# Varying a minibinder against Plasmodium dynein light chain roadblock

The target was the roadblock light chain of Plasmodium dynein, a small subunit of a microtubule motor. Its binding site comprised an exposed β-strand edge and the largely nonpolar helical surface beside it.

Target sequence: MSESEEILNRIKSYRGVLGVLVVNNEGLIIKSTFDQQQSDLHASLLTQLSTKAKDIIRELDPQNDISFLRLRSKKHEIMIAPDKDYTLIVVQNPYADRDKN

Starting binder, 87 residues: SNEEHLIDIDITVRNPKGEITTLYIKVKIIFYPDGRLRVTIVYTPSDSPAIRIKEKNASLKELGLDNLDPKKDALLLFIFILLYFLR

Co-folded model of the target and the binder:
Amino acid sequence: MSESEEILNRIKSYRGVLGVLVVNNEGLIIKSTFDQQQSDLHASLLTQLSTKAKDIIRELDPQNDISFLRLRSKKHEIMIAPDKDYTLIVVQNPYADRDKN
Amino acid sequence: SNEEHLIDIDITVRNPKGEITTLYIKVKIIFYPDGRLRVTIVYTPSDSPAIRIKEKNASLKELGLDNLDPKKDALLLFIFILLYFLR
């Protein structure tokens, strides 16, 4: 198991985490803890969302780069952390302490 | 009765000088019993004090989303709606 897979599994083990994905800049899945169908759906939609967020920021100030994007609703939180070559995506349920494991 | 969902979006940006700022976007989605929806998006541009408000109306059927389960697919439904209205 590679070091990147070990780190991703460690994040997955945190309380409330529903899944973790690593995608490249074109949205190709590098690593995922979701099954194939959910991986494809999350990667497609969340990569598009990240791209739209970048377009909004470029329109307001083209010299700024996104370091972090967070989408927060009552039942879900999505964190998107773009890096130079890859984007880390974490999906969690903020109510997970009620479900224990 | 209407179903209301509030979504907070934080976009943290870094400029070339290393300064960090956060853009806050608030989204309200109201689902009506007849399948209509209303989306209100409120945000402040990072270099301007002006608050921007967008309001749009649609139906789930028009968007091709009437087959999604709001209880099971709620997060993906919100992302899809946001992608449609942030165009």

All structures and outcomes here were computed predictions, and none came from an experiment. Each variant made one change to the working design, the best binder up to that point, and was compared with it.

## Asparagine in place of Leu76

Leu76, in the binder's helix, rested against target Leu41 and Leu45. What asparagine produced was essentially unaltered predicted binding, so leucine stayed. The polar side chain reached both target leucines too, suggesting that this contact did not demand a hydrophobic residue.

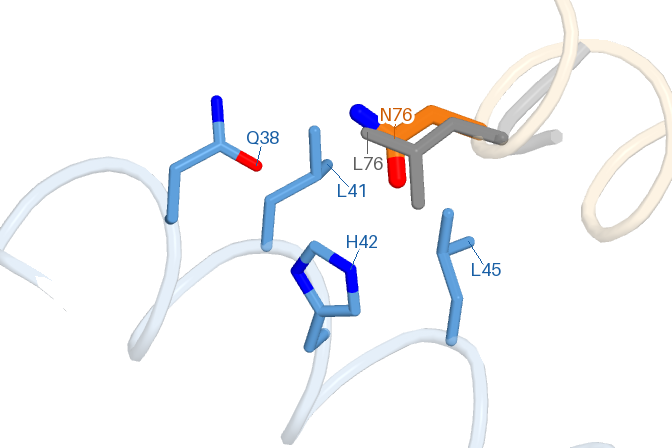
Asparagine (orange) in place of binder Leu76 (gray), with target Gln38, Leu41, His42 and Leu45 in blue. The close-ups each come from a single predicted structure, whose polar contacts are dashed; the description keeps to bonds found in a majority of the models.

## Valine in place of Ile7

Ile7, on the binder's first strand, only grazed target Arg72 and Ser73. The valine variant was predicted to be on par with the working design and was set aside. Valine grazed the same residues. Binder Asp8 gained packing and Asp10 a salt bridge with target Arg72, to no evident benefit.

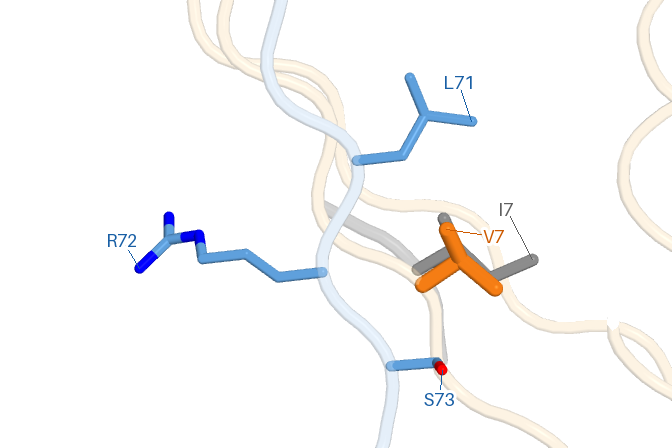
Valine in place of binder Ile7, near target Leu71, Arg72 and Ser73.

## Leucine in place of Ile79

The binder's helical Ile79 lay against target Leu45, Leu46 and Leu49. Modelled affinity was maintained with leucine, and the change was not kept. Leucine traded target Leu49 for Ile78, apparently exchanging one nonpolar contact for a comparable one.

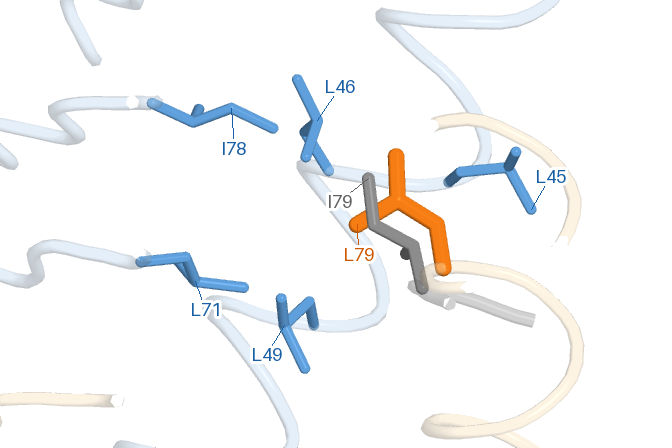
Leucine in place of binder Ile79, among target Leu45, Leu46, Leu49 and Ile78.

## Lysine in place of Ile11

Ile11 pointed from the binder's first strand toward target Ile57, Ile66 and Leu69. What lysine produced was far weaker predicted binding, and isoleucine stayed. The variant could not be placed reliably on the target, so its contacts were unknown. The cost of burying a charge among hydrophobic side chains was the likely cause.

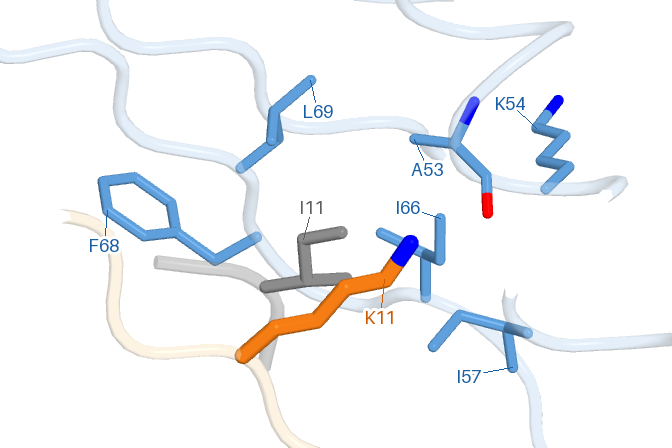
Lysine in place of binder Ile11, overlaid on the earlier pose beside target Ile57, Ile66 and Leu69.

## Histidine in place of Asp10

Binder Asp10 met target Arg70 through backbone hydrogen bonding, packing and a salt bridge. The histidine variant was expected to bind about as well, and aspartate remained. Only the backbone bonding survived, which suggested that the salt bridge contributed little overall.

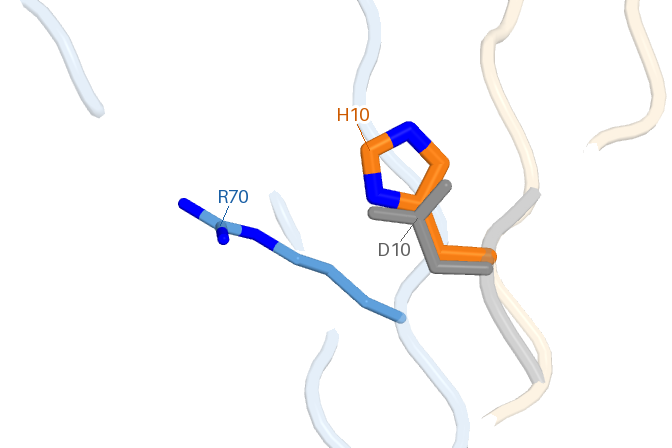
Histidine in place of binder Asp10, opposite target Arg70.

## Phenylalanine in place of Leu76

This change put an aromatic ring where binder Leu76 touched target Leu41 and Leu45. Computed affinity held steady, leaving the working design as it was. The ring kept those contacts and added target His42. Since asparagine had also been tolerated, the position seemed fairly indifferent to size and polarity.

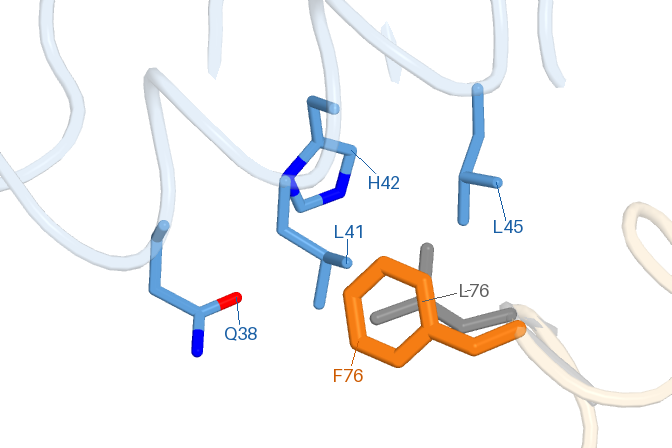
Phenylalanine in place of binder Leu76, with target Leu41, His42 and Leu45.

## Alanine in place of Leu75

Leu75, in the binder's helix, contacted target His76 and Ile78. Trimming it to alanine left predicted binding much the same, and leucine was retained. Alanine touched only His76, so the contact with Ile78 appeared dispensable.

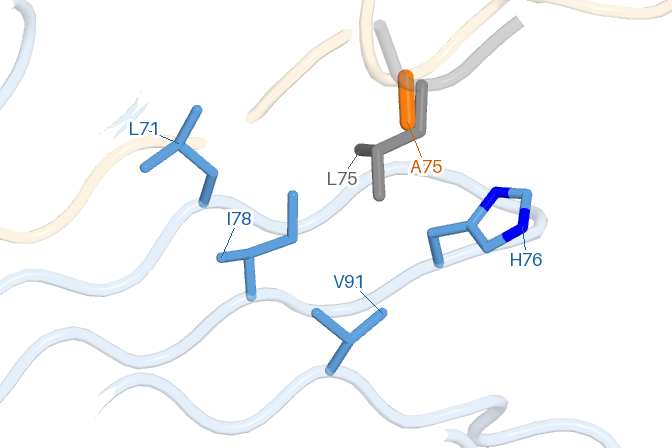
Alanine in place of binder Leu75, near target Leu71, His76, Ile78 and Val91.

## Serine in place of Asp47

Asp47, in a binder loop, brushed target Leu60. The serine variant came out level in predicted affinity and was not adopted. Serine made no lasting target contact, and gains along the binder's first strand, including a salt bridge from Asp10 to target Arg72, brought no clear advantage.

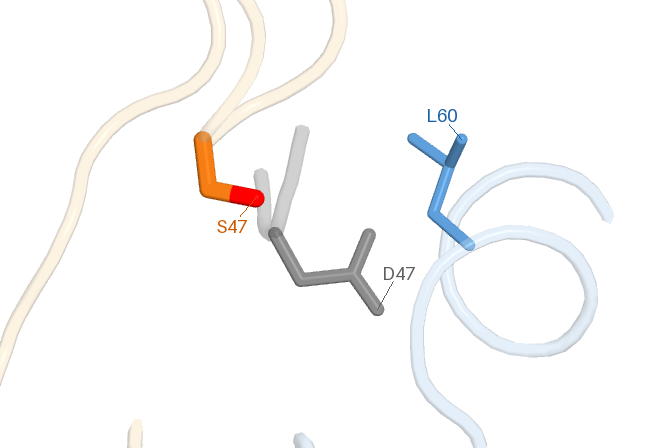
Serine in place of binder Asp47, near target Leu60.

## Arginine in place of Pro45

Pro45, on the binder's third strand, sat against target Leu60. With arginine, predicted affinity increased greatly, and this variant became the working design.

Arginine still lay against Leu60. On the binder's first strand, Asp10 gained a salt bridge to target Arg72, Ile11 reached target Ala53, and Thr12 met target Ser67. Proline lacks a backbone NH and often distorts strands, so replacing it may have let the sheet sit better. The contacts alone did not explain so large a gain.

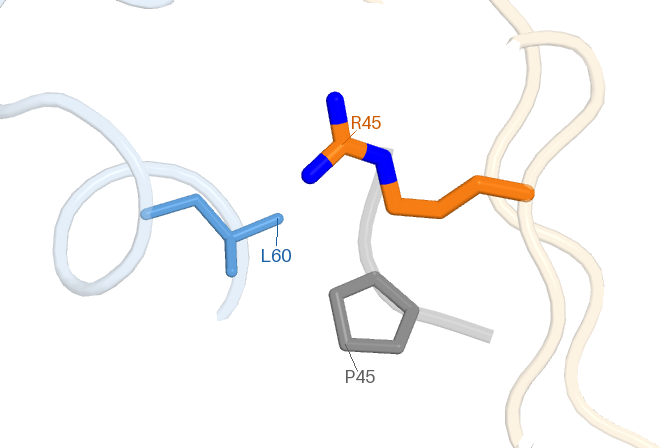
Arginine in place of binder Pro45 beside target Leu60, with the old binder overlaid on the new pose.

## Serine in place of Val13

Val13, on the binder's first strand, touched target Ile57 and Asn64. What serine produced was tighter predicted binding, and it joined Arg45 in the working design.

Serine kept both contacts and hydrogen-bonded to Asn64. A small polar side chain plausibly suited this boundary between a nonpolar patch and a polar loop. Among other shifts, binder Arg45 gained a salt bridge to target Asp61 and binder Leu23 met target Leu60, while binder Leu82 left target Leu49.

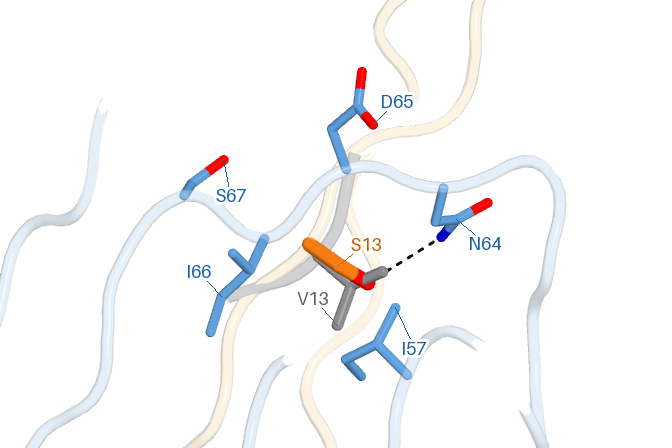
Serine in place of binder Val13, with target Ile57, Asn64, Asp65 and Ile66.

## Tryptophan in place of Thr12

Binder Thr12 paired its backbone with target Ser67 and Phe68 and leaned on the latter. The tryptophan variant was predicted to bind more loosely and was dropped. The backbone pairing persisted and the ring reached target Arg70, but the bridge from binder Arg45 to target Asp61 was among the contacts lost. Making room for the ring may have shifted the binder.

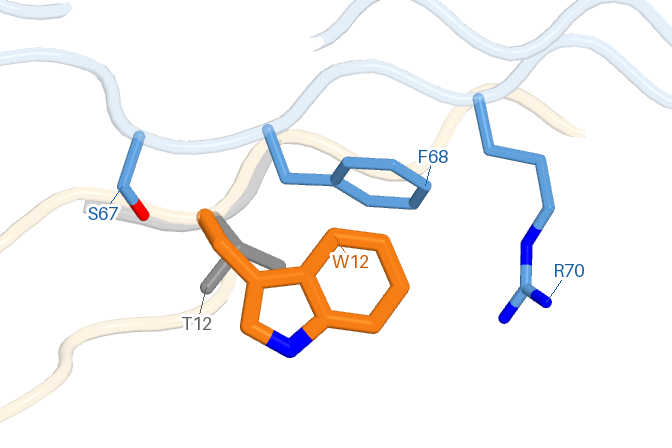
Tryptophan in place of binder Thr12, beside target Ser67, Phe68 and Arg70.

## Glutamine in place of Ile9

Ile9, on the binder's first strand, pressed against target Leu71. Modelled affinity fell sharply with glutamine, so isoleucine stayed. Glutamine touched target Leu69 as well as Leu71, but leucine side chains offer an amide no hydrogen bonds. It probably gave up its water without compensation.

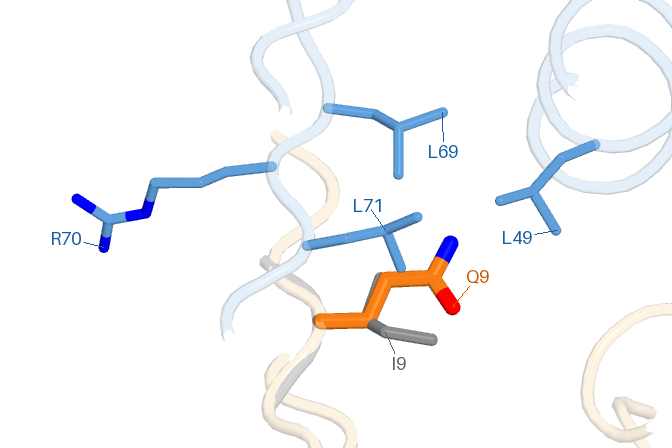
Glutamine in place of binder Ile9, among target Leu49, Leu69 and Leu71.

## Phenylalanine in place of Leu86

Leu86, near the binder's C-terminus, hydrogen-bonded through its backbone to target Lys52. Phenylalanine produced no clear difference in predicted binding and was not carried forward. Packing against Lys52 replaced the hydrogen bond, and binder Ile79 reached target Leu71, in what seemed an even trade.

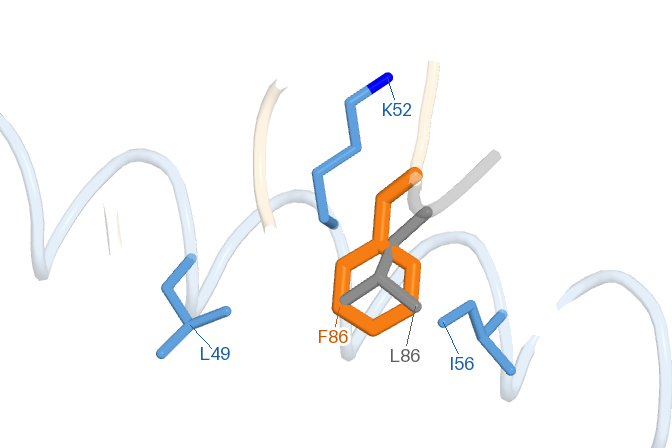
Phenylalanine in place of binder Leu86, near target Leu49, Lys52 and Ile56.

## Tyrosine in place of Ile11

Binder Ile11 now nestled among target Ala53, Ile57 and Ile66. The tyrosine variant was expected to bind far more loosely and was discarded. Tyrosine exchanged target Ile66 for Leu69, and distant contacts shifted, with binder Arg45 losing its salt bridge. Taken with the lysine result, this suggested a pocket suited to a compact, wholly nonpolar side chain.

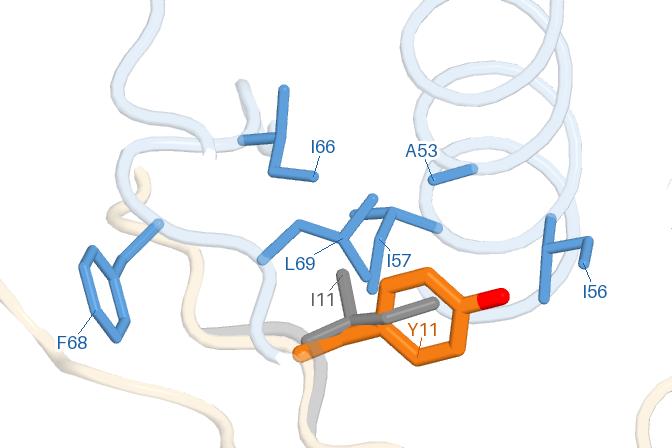
Tyrosine in place of binder Ile11, among target Ala53, Ile57, Ile66 and Leu69.

## Leucine in place of Ser13

Binder Ser13 touched target Ile57 and hydrogen-bonded to target Asn64. Computed affinity decreased steeply with leucine, and serine was kept. Leucine added target Ile66 but forfeited the side-chain hydrogen bond, and binder Ile11 lost contact with target Ala53 and Ile57. Serine, valine and leucine thus fared progressively worse with size, perhaps because bulk here displaced Ile11.

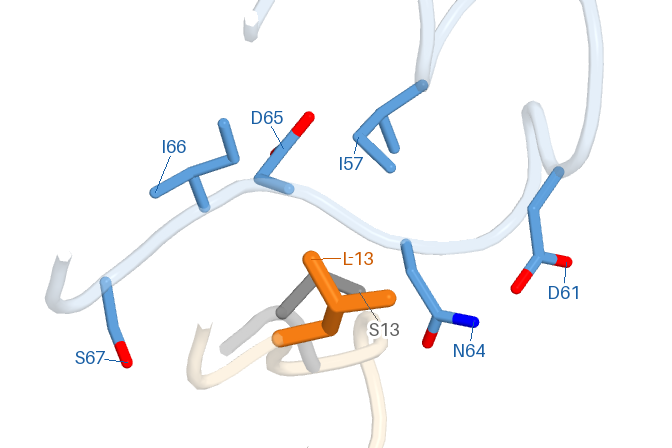
Leucine in place of binder Ser13, with target Ile57, Asp61, Asn64 and Ile66.

## Proline in place of Ile7

In the working design, binder Ile7 rested on target Leu71. What proline produced was weaker predicted binding, and it was rejected. Proline touched target Ser73 instead. Its constrained backbone may have strained the strand next to binder Asp8, which paired with target Arg72.

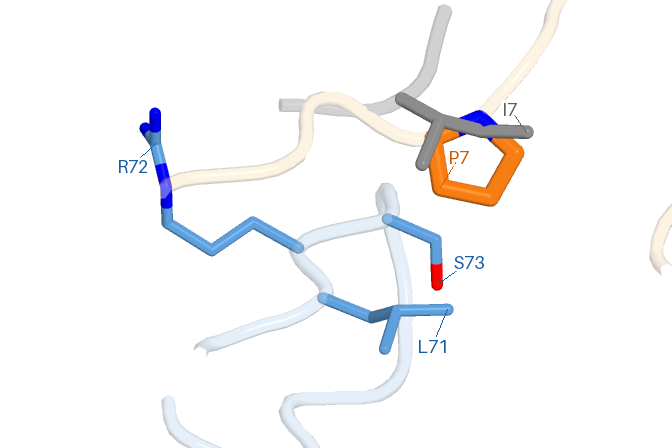
Proline in place of binder Ile7, near target Leu71, Arg72 and Ser73.

## Glutamine in place of Arg14

Arg14, on the binder's first strand, bonded backbone to backbone with target Asp65. The glutamine variant was modelled as binding on par with the working design, which kept arginine. The same bond formed, consistent with a position that acted mainly through its backbone.

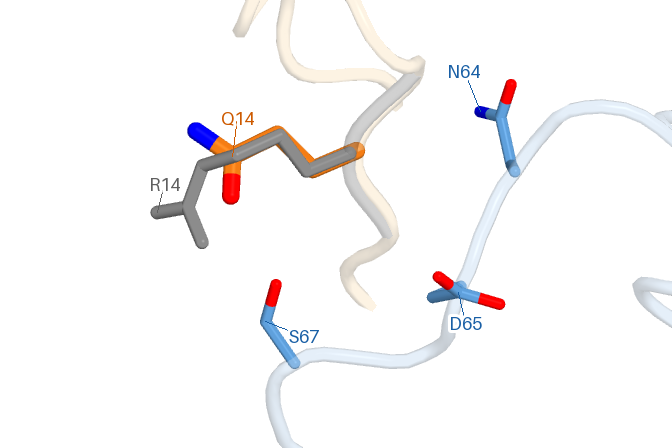
Glutamine in place of binder Arg14, beside target Asn64, Asp65 and Ser67.

## Glutamate in place of Phe78

Phe78, in the binder's helix, had no consistent contact with the target. Predicted affinity increased with glutamate, and the change entered the working design.

Glutamate hydrogen-bonded to target Ser73. Binder Arg87 also gained a salt bridge to target Glu59, while binder Leu75 and Leu76 lost touch with target Ile78 and Leu45, respectively. The new hydrogen bond probably helped, and a negative charge may have suited a target loop carrying Lys74 and Lys75.

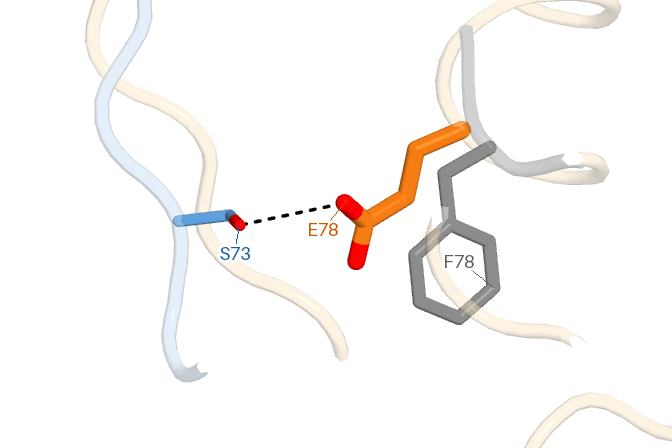
Glutamate in place of binder Phe78, near target Ser73.

## Aspartate in place of Ile7

Binder Ile7 still lay against target Leu71. Aspartate left predicted binding about the same, so isoleucine remained. Aspartate also touched Leu71. With both valine and aspartate tolerated but proline unfavorable, backbone shape seemed to matter more here than side-chain chemistry.

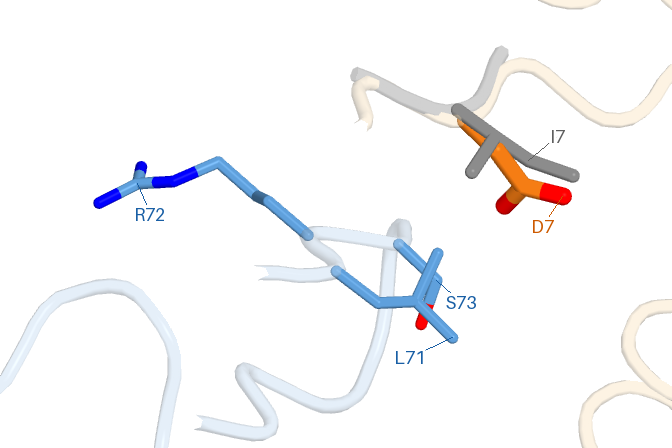
Aspartate in place of binder Ile7, with target Leu71, Arg72 and Ser73.

## The final design

The best design overall carried arginine in place of Pro45, serine in place of Val13 and glutamate in place of Phe78. It was predicted to bind far better than the starting binder, and its interface was modelled with confidence.

Final sequence: SNEEHLIDIDITSRNPKGEITTLYIKVKIIFYPDGRLRVTIVYTRSDSPAIRIKEKNASLKELGLDNLDPKKDALLLEIFILLYFLR

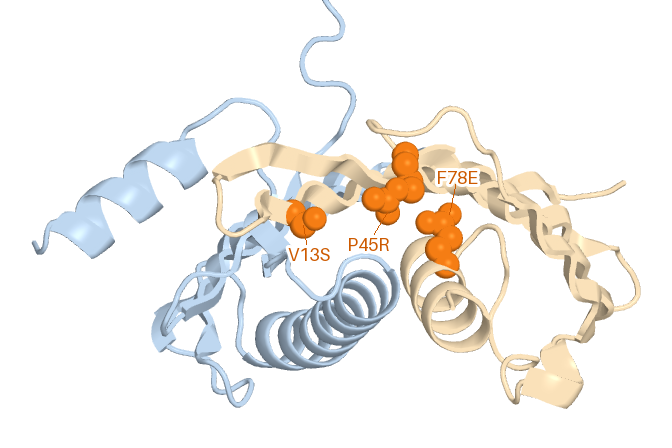
The final complex, with the target in pale blue, the binder in pale orange and the changed side chains as orange spheres.

## What the predictions favored for this target

The modelled interface rested on strand pairing: binder Asp8, Asp10, Thr12 and Arg14 formed backbone hydrogen bonds along the target edge from Arg72 to Asp65. Between them, binder positions 9 and 11 faced hydrophobic target residues and favored isoleucine over every replacement tried. Position 13 favored a small hydrogen-bonding side chain within reach of target Asn64.

Around that core, the predictions favored arginine over proline at binder position 45, near target Leu60 and Asp61, and glutamate at position 78, beside target Ser73. The binder's helix covered the target's leucine-rich surface with nonpolar Ile79, Phe80 and Leu83. Binder positions 10, 14, 47, 75, 76, 79 and 86 accepted the changes tried without clear gain.

The changes to avoid in the binder were polar or charged groups at positions 9 and 11, bulky side chains at 11, 12 and 13, and proline in the strands. Several unfavorable variants added local contacts while losing others farther away, so a new contact was best judged by its chemistry and by its effect on the rest of the interface.